# Antibody substitutions at the LexA interface

The target is the repressor LexA from Bacillota, possibly just one domain of it. LexA is best known for repressing the bacterial SOS response to DNA damage.

Target sequence: MHNILTKKQREVLEIIENLMNAKGFAPTVREIRDAVHLASVSTVYTHMEKLKEKGYITWEPSQPRTLRILKTAS

Starting antibody Fv: VH: QVQLQQSGPGLVKPSQTLSLTCGISGDSINAGYTVWNWLRQSPSRGLEWLGRTRYYSRWLNDYAVSMKSRITINPDTSRNQFSLQLNSVTPEDTAVYYCARDSGDSDDDDSGVIYVWGRGTLVTVSS VL: QSVLTQPPSASGTPGQRVTISCSGSSSKYRLLLVNWYQQVPGKPPKLLIYYNNKRPSGVSDRFSGSKSGTSASLAISGLQSEDEADYYCEAVVDNIEFPVFGGGTKLTVL

A model of the two together, with the target as the first chain:
């Protein structure tokens, strides 16, 4: 079972971890966008969906700050 | 709207414990996605983050690495306040101490989280 | 050596544009989200810029922020005497689990 992350997917996951640890609560998609320096939230959602499919993260749709890490990037 | 009211002694002797309290009005200490911080500021060191407490299914505390052996932050939900204890103080702990609120309570927050600050308490550590 | 470095002082004359830098002290300290605070003597810090380049309501558009890699900058255009204050950056820094503050910059006007 192979859940290999692309370089960008790994970067997004690592930034999510960093934001959670530094801020003390789950980041919003907009905070992830600004931290990764991506143009749009839809691009961030695309990466997050891939991370969810690979079992790294989950969240409750339509509810902010419910993002949880299931498996760390290491 | 949300206000922070600090209290505690302004003079502490070396080797004793510094204790400060921050009362919260306009919000609940266990509000979701809210972090309650202690910071301090001195002329020589500038602004330093000391630690935080937050409620995420249970109370969680994080402390600056340099402070970890001496610091305790305690929430008190019945009084809607949180405290700072700093043990074994030296004159280098002389500073203005601030409590501050960091909140991600808004669902879509392009405006970010606004830090609400207490007025500060000067604590002098001197014989 | 601190994680975030700011120049200890900066100066300008009324009407000029001044920038204040905030840098990771090592290339490993990439800045992710940067906030800026203004502090007038005797008062608590006041948020000026959050999340790299955003202004809270009530902050003049003379203040702007930017971030690139390990560096961030606060710009003040049309400098005024009331801008004389201390300025602190604060950031989420790559691989650091807690908020980090710069050492502060004392801005003198005139």
């Amino acid at each position: 079972m192979h859940n290999i992350l692309t370089k960008k997917q790994r970067e997004v996951l690592e930034i999510i971890e960093n934001l959670m640890n530094a801020k003390g609560f789950a980041p919003t998609v907009r905070e992830i966008r600004d931290a990764v320096h991506l143009a749009s939230v839809s691009t961030v959602y695309t990466h997050m969906e891939k991370l969810k499919e690979k079992g790294y993260i989950t969240w409750e749709p339509s509810q902010p700050r419910t993002l949880r890490i299931l498996k760390t990037a290491s | 709207q949300v206000q922070l009211q600090q209290s505690g002694p302004g003079l502490v002797k070396p080797s004793q414990t510094l204790s400060l309290t921050c009362g919260i009005s306009g919000d609940s200490i266990n509000a979701g996605y809210t972090v309650w911080n202690w910071l301090r500021q001195s002329p020589s060191r500038g602004l330093e983050w000391l630690g935080r407490t937050r409620y995420y299914s249970r109370w969680l505390n994080d402390y600056a690495v340099s402070m970890k052996s001496r610091i305790t932050i305690n929430p008190d939900t019945s009084r809607n306040q949180f405290s700072l204890q700093l043990n074994s103080v030296t004159p280098e702990d002389t500073a203005v101490y601030y409590c501050a609120r960091d909140s991600g309570d808004s669902d879509d927050d392009d405006s970010g989280v606004i830090y609400v600050w207490g007025r500060g308490t000067l604590v002098t550590v001197s014989s | 050596q601190s994680v975030l470095t700011q120049p200890p002082s900066a100066s300008g004359t009324p009407g000029q544009r001044v920038t204040i830098s905030c840098s990771g002290s090592s290339s490993k300290y990439r800045l992710l989200l940067v906030n800026w605070y203004q502090q007038v003597p005797g008062k608590p810090p006041k948020l000026l810029i959050y999340y790299n380049n955003k202004r809270p309501s009530g902050v003049s558009d003379r203040f702007s922020g930017s971030k690139s890699g390990t560096s961030a900058s606060l710009a003040i255009s049309g400098l005024q005497s009331e801008d004389e204050a201390d300025y602190y950056c604060e950031a989420v820094v790559d691989n650091i689990e807690f908020p980090v503050f710069g050492g502060g910059t004392k801005l003198t006007v005139l």

The site covers helical LexA residues between E11 and V36, plus loop residues G24, F25, P64 and R65. Numbering is sequential along each chain, and antibody positions are always marked heavy or light. Each variant is compared with the template, meaning the best design so far. All structures and outcomes here are computed, not measured.

## Heavy R to K at position 52, heavy S to A at 103

Swap in these two and the antibody ends up a far weaker predicted binder, with no reliable pose. In the template, heavy R52 hydrogen bonds to the backbone of LexA N21 and A22, while heavy S103 only grazes F25. Lysine keeps the charge but may not bridge both sites as arginine does, although alanine could share the blame.

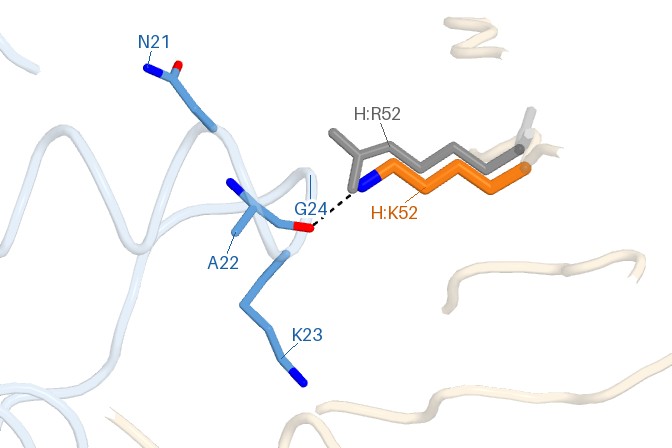
Heavy R to K at position 52 near LexA N21 to G24, with the old side chain gray, the new one orange and the target blue. Throughout, dashed lines are the polar contacts of just the one model drawn; a bond that most other predictions lack is treated as absent in the text.

## Heavy D to F at position 107, heavy D to W at 110

This mutant shows sharply diminished predicted binding and no dependable placement. Heavy D107 rests against LexA P64, and heavy D110 forms a salt bridge with R30. Two bulky aromatics remove those charges and may also reshape CDR-H3.

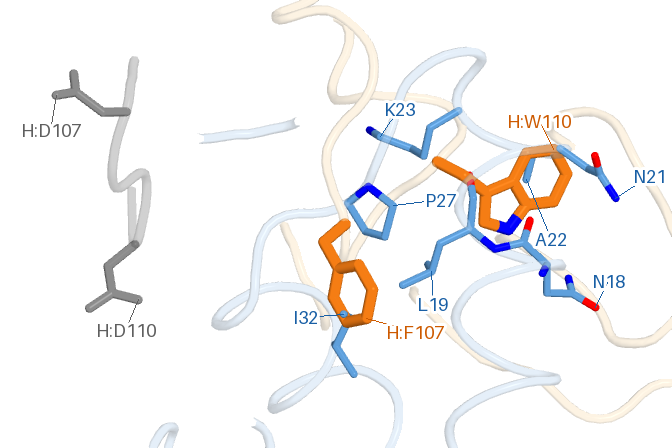
Heavy D to F at 107 and D to W at 110, overlaid on the template pose near LexA N18, L19 and K23.

## Heavy Y to R at position 56, light V to W at 92

If both are applied, binding is expected to go down steeply, and the pose becomes uncertain. Heavy Y56 lies against LexA F25, while light V92 nestles among L19, A22 and K23. Tryptophan may be too large there, but its effect cannot be separated from the arginine's.

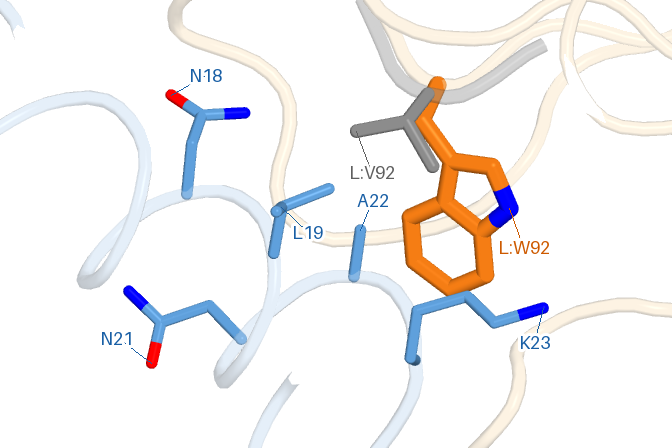
Light V to W at 92, overlaid on the template pose near LexA L19, A22 and K23.

## Heavy V to D at position 35

This variant is predicted to be much looser than the template and finds no convincing pose. Heavy V35 packs against LexA F25. An aspartate there probably gives up water without gaining a polar partner.

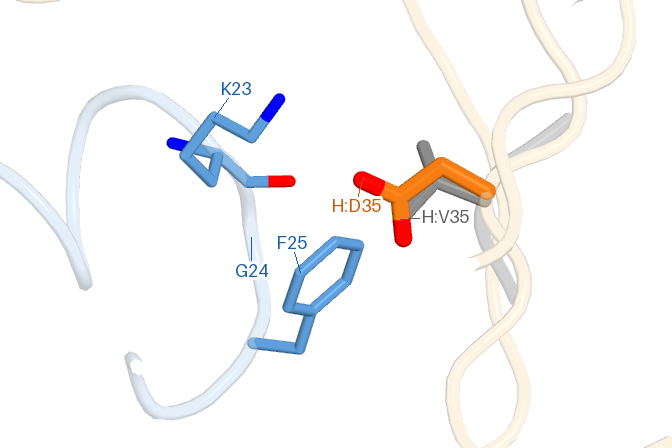
Heavy V to D at 35, overlaid on the template pose near LexA K23, G24 and F25.

## Light D to S at position 94

With serine in place, predicted binding rises, and this becomes the template. Both side chains only brush LexA N18, and heavy D107 loses its contact with P64, so the contacts do not explain the gain.

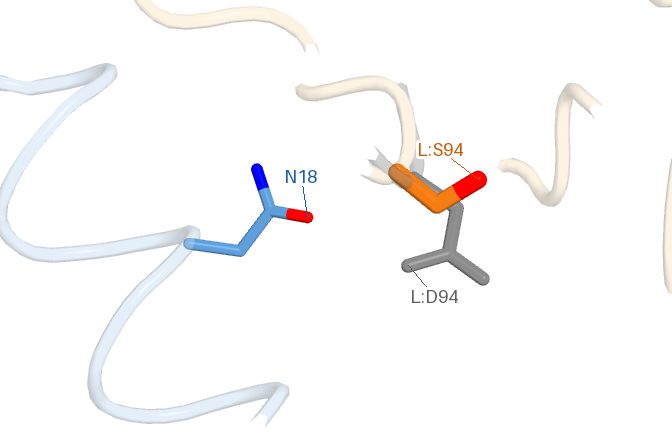
Light D to S at 94 beside LexA N18.

## Heavy V to Y at position 35, light N to H at 52

The predicted effect of this pair is strongly negative, leaving no trustworthy pose. Tyrosine may overfill the valine's space beside LexA F25. Histidine could also disturb the hydrogen bond from light N52 to the backbone of LexA D34.

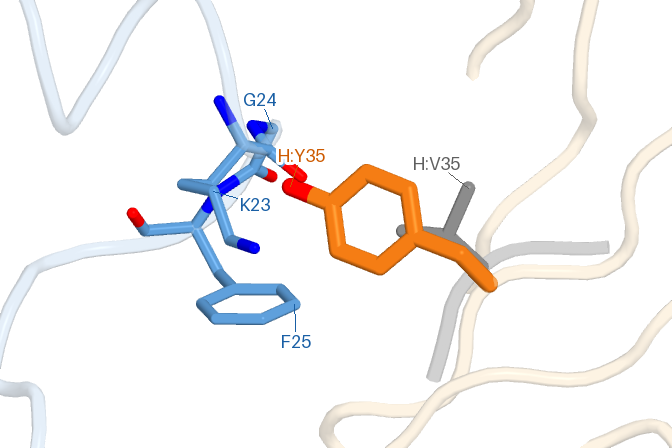
Heavy V to Y at 35, overlaid on the template pose near LexA K23, G24 and F25.

## Light K to Y at position 54

Swap in tyrosine and the antibody is expected to bind about like the template, which stays. Light K54 forms a salt bridge with LexA D34 but sits near the positive R33. Tyrosine hydrogen bonds to both, so losing an attraction and a repulsion together may roughly cancel.

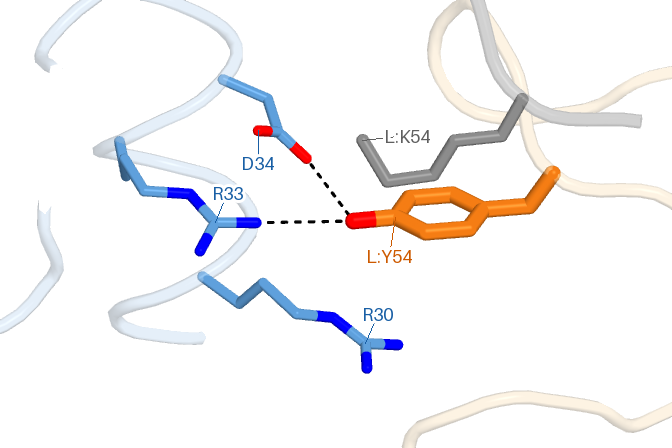
Light K to Y at 54 near LexA R30, R33 and D34.

## Heavy Y to H at position 56, heavy G to L at 104

This mutant has enhanced predicted binding, and both substitutions are carried forward. Heavy Y56 has no steady contact in the current template, whereas histidine meets LexA F25. Leucine keeps the glycine's backbone hydrogen bond to LexA R65 and adds packing against K23, F25 and R65. Heavy Y33 and R54 also close in on F25. Better burial of that ring is a plausible explanation, though neither substitution can claim it alone.

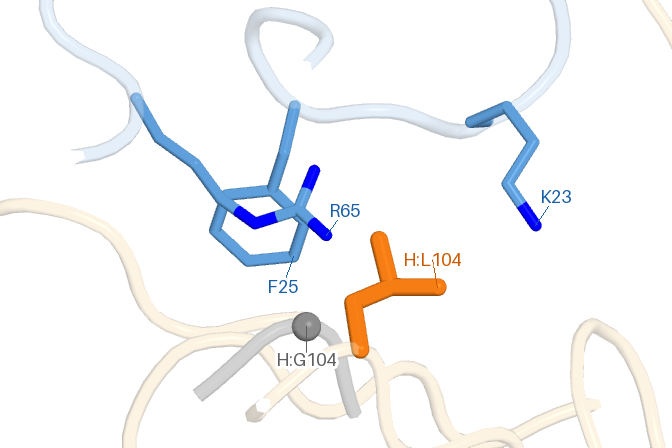
Heavy G to L at 104 near LexA K23, F25 and R65.

## Light V to L at position 92, light S to D at 94

If these are applied, predicted binding goes down substantially. Leucine keeps LexA A22 and K23 but loses L19. The restored aspartate hydrogen bonds to LexA N18, yet light V93 and I96 lose their backbone bonds to that residue. CDR-L3 appears to shift, trading its fit for one new bond.

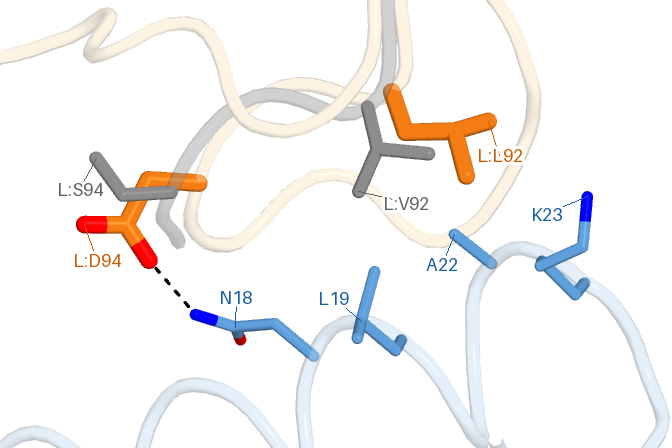
Light V to L at 92 and S to D at 94 near LexA N18, L19, A22 and K23.

## Heavy L to G at position 104, light S to L at 94

This variant is predicted to be on par with the template and is not kept. Glycine retains the backbone bond to LexA R65, but the leucine's packing disappears, as do the F25 contacts of heavy Y33, R54 and H56. Light L94 only skims LexA I15 and N18. Either it compensates in some unseen way, or the extra F25 packing matters less than it seemed to.

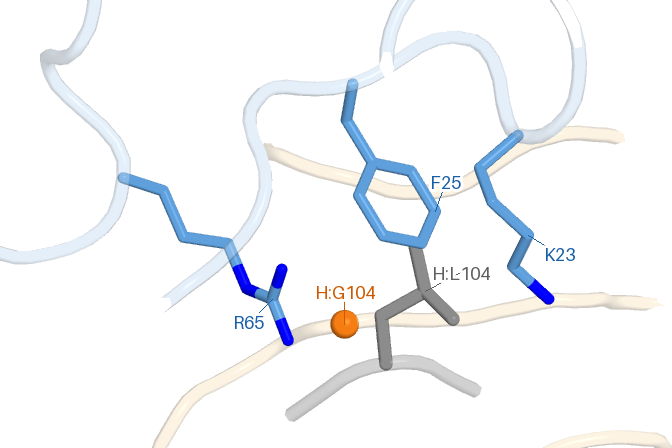
Heavy L to G at 104 near LexA K23, F25 and R65.

## Light L to M at position 32, light L to N at 33

With these in place, predicted binding falls heavily and no clear pose emerges. Light L32 covers LexA I15, N18 and A35, and light L33 covers L19, D34 and A35. Polar asparagine seems a poor match for this largely hydrophobic patch, though methionine may contribute.

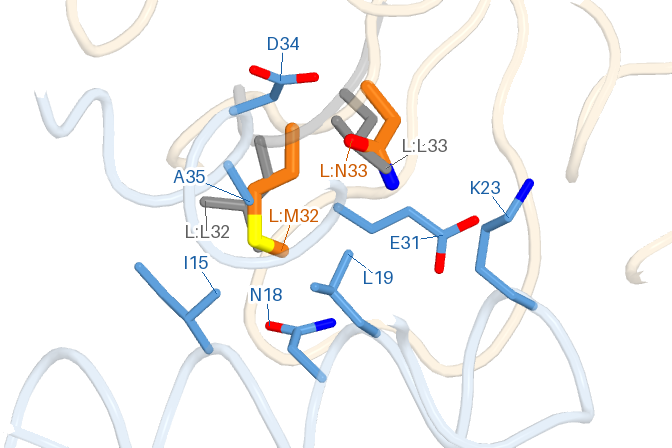
Light L to M at 32 and L to N at 33, overlaid on the template pose near LexA I15, L19 and A35.

## Heavy V to E at position 113, light E to P at 97

The predicted effect is positive, and the template takes on both. Heavy V113 is in faint contact with LexA K23, and the glutamate finds no steady partner. Proline packs against LexA N21 just as light E97 does. It may stiffen CDR-L3, but the contacts leave the gain unexplained.

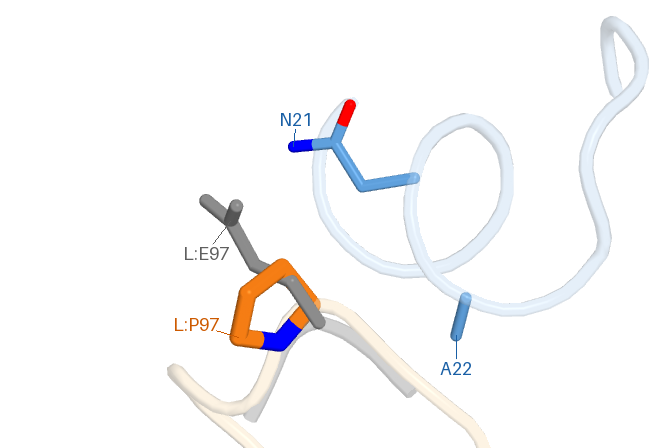
Light E to P at 97 near LexA N21 and A22.

## Heavy R to A at position 54

Swap in alanine and the antibody becomes a much weaker predicted binder. Alanine still touches LexA F25, but the arginine's packing on G24 and hydrogen bond to its backbone are gone. Light P97 also slips off LexA N21. Glycine leaves its backbone accessible, which probably suits a long hydrogen bond donor.

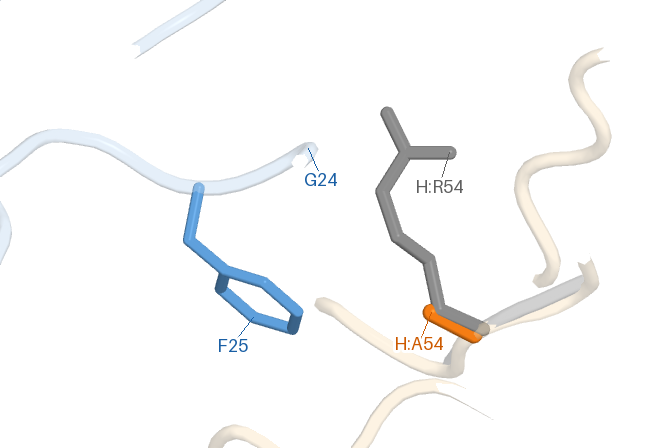
Heavy R to A at 54 near LexA G24 and F25.

## Heavy R to L at position 54, light K to H at 54

This mutant shows diminished predicted binding. Leucine packs against LexA G24 and F25 but cannot supply the arginine's hydrogen bond, a loss it shares with alanine. Histidine replaces the salt bridge to LexA D34 with a hydrogen bond. Light V93 loses its bond to LexA N18 and light P97 leaves N21, so several causes are possible.

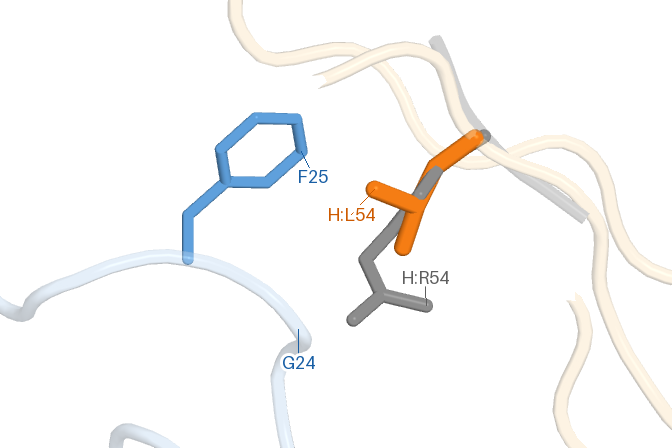
Heavy R to L at 54 near LexA G24 and F25.

## Light K to R at position 54, light I to D at 96

If both are applied, binding is expected to go down. Arginine repeats lysine's attraction to LexA D34 and its proximity to R33. The larger rearrangement is in CDR-L3, where light positions 95 and 96 lose their backbone bonds to LexA N18, and light V92 leaves L19 and K23. Light P97 and P99 gain contacts with LexA A22, apparently too little to compensate.

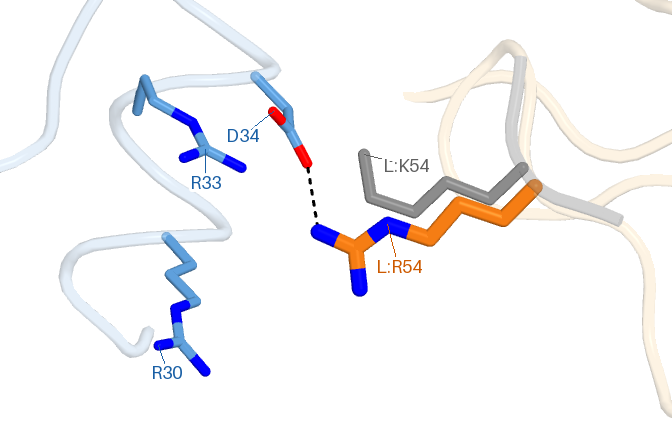
Light K to R at 54 near LexA R30, R33 and D34.

## Light L to A at position 33

This variant is predicted to be looser than the template. Alanine hardly reaches LexA L19 and gives up D34 and A35. Light Y51 gains packing on LexA D34 but loses its hydrogen bond to E31. The heavy D102 salt bridge to K23 and the light V93 bond to N18 also go, suggesting that the leucine helps seat its neighbors.

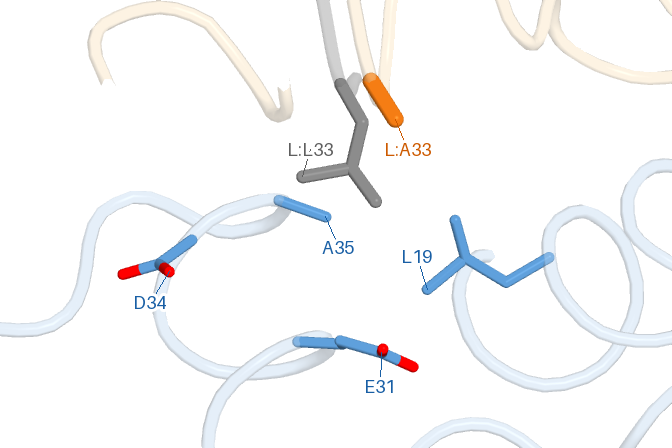
Light L to A at 33 near LexA L19, E31, D34 and A35.

## Light V to Y at position 92, light P to N at 97

With these in place, predicted binding falls a long way. Both new side chains keep the old partners, and light L32, L33 and Y51 even gain contacts. However, heavy D102 loses LexA K23, light L32 loses I15, and light V93 loses N18. The larger tyrosine may push the interface out of register, or the loop may miss its proline.

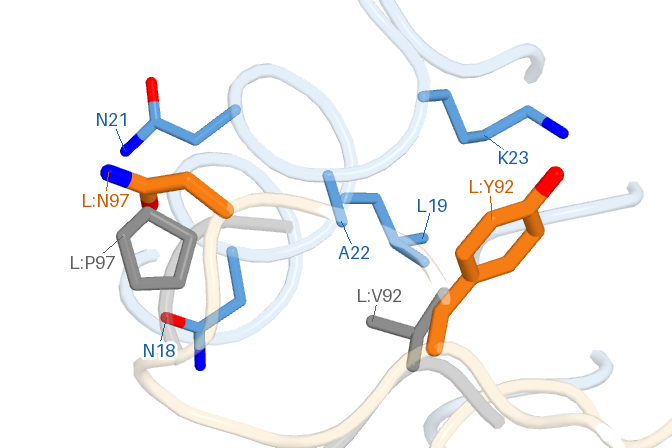
Light V to Y at 92 and P to N at 97 near LexA L19, N21, A22 and K23.

## Heavy R to Y at position 52

The predicted effect of tyrosine is strongly negative. It hydrogen bonds to the backbone of LexA N21 and G24 and packs on K23 and G24, but loses the arginine's bond to A22. Arginine's charge and several donors together probably suit the backbone carbonyls at this helix end better.

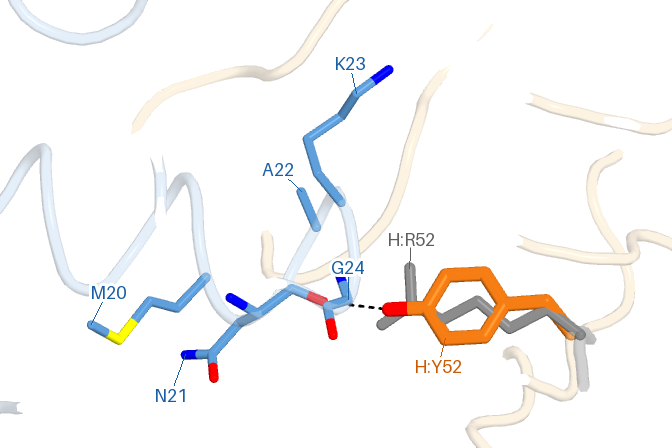
Heavy R to Y at 52 near LexA M20 to G24.

## The best design and what LexA wants

The best design is predicted to bind far better than the start, with a confidently modelled interface. It carries heavy Y to H at 56, G to L at 104 and V to E at 113, plus light D to S at 94 and E to P at 97.

Final sequence: VH: QVQLQQSGPGLVKPSQTLSLTCGISGDSINAGYTVWNWLRQSPSRGLEWLGRTRYHSRWLNDYAVSMKSRITINPDTSRNQFSLQLNSVTPEDTAVYYCARDSLDSDDDDSGEIYVWGRGTLVTVSS VL: QSVLTQPPSASGTPGQRVTISCSGSSSKYRLLLVNWYQQVPGKPPKLLIYYNNKRPSGVSDRFSGSKSGTSASLAISGLQSEDEADYYCEAVVSNIPFPVFGGGTKLTVL

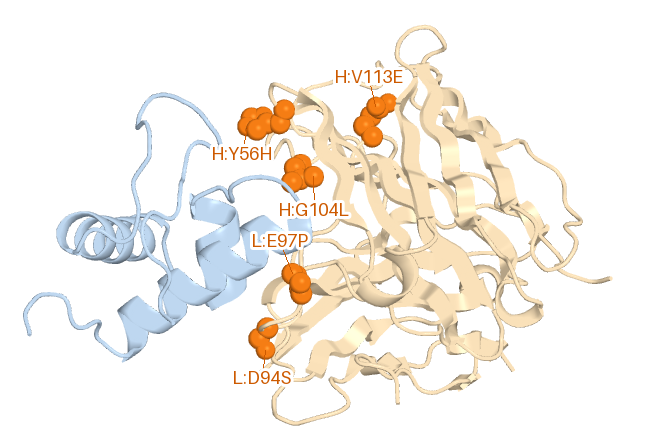
The final complex, with LexA pale blue, the antibody pale orange and the substituted side chains as orange spheres.

The predictions favor arginines at heavy 52 and 54, bonding to the LexA backbone at N21, A22 and G24. Beside LexA F25 they favor a small hydrophobic residue at heavy 35. Heavy H56 and L104 add packing there, although the leucine's own contribution is uncertain.

On the light chain, they favor leucines at 32 and 33 over LexA I15, L19 and A35, a compact valine at 92, and a CDR-L3 backbone that holds N18. Light 54 accepts either lysine or tyrosine.

They argue against replacing either heavy arginine, putting an acid at heavy 35 or light 94, and shrinking light 33. Larger residues at light 92 also fare badly, though only ever in paired substitutions. Extra contacts that displace the existing backbone hydrogen bonds are generally a poor trade in these predictions.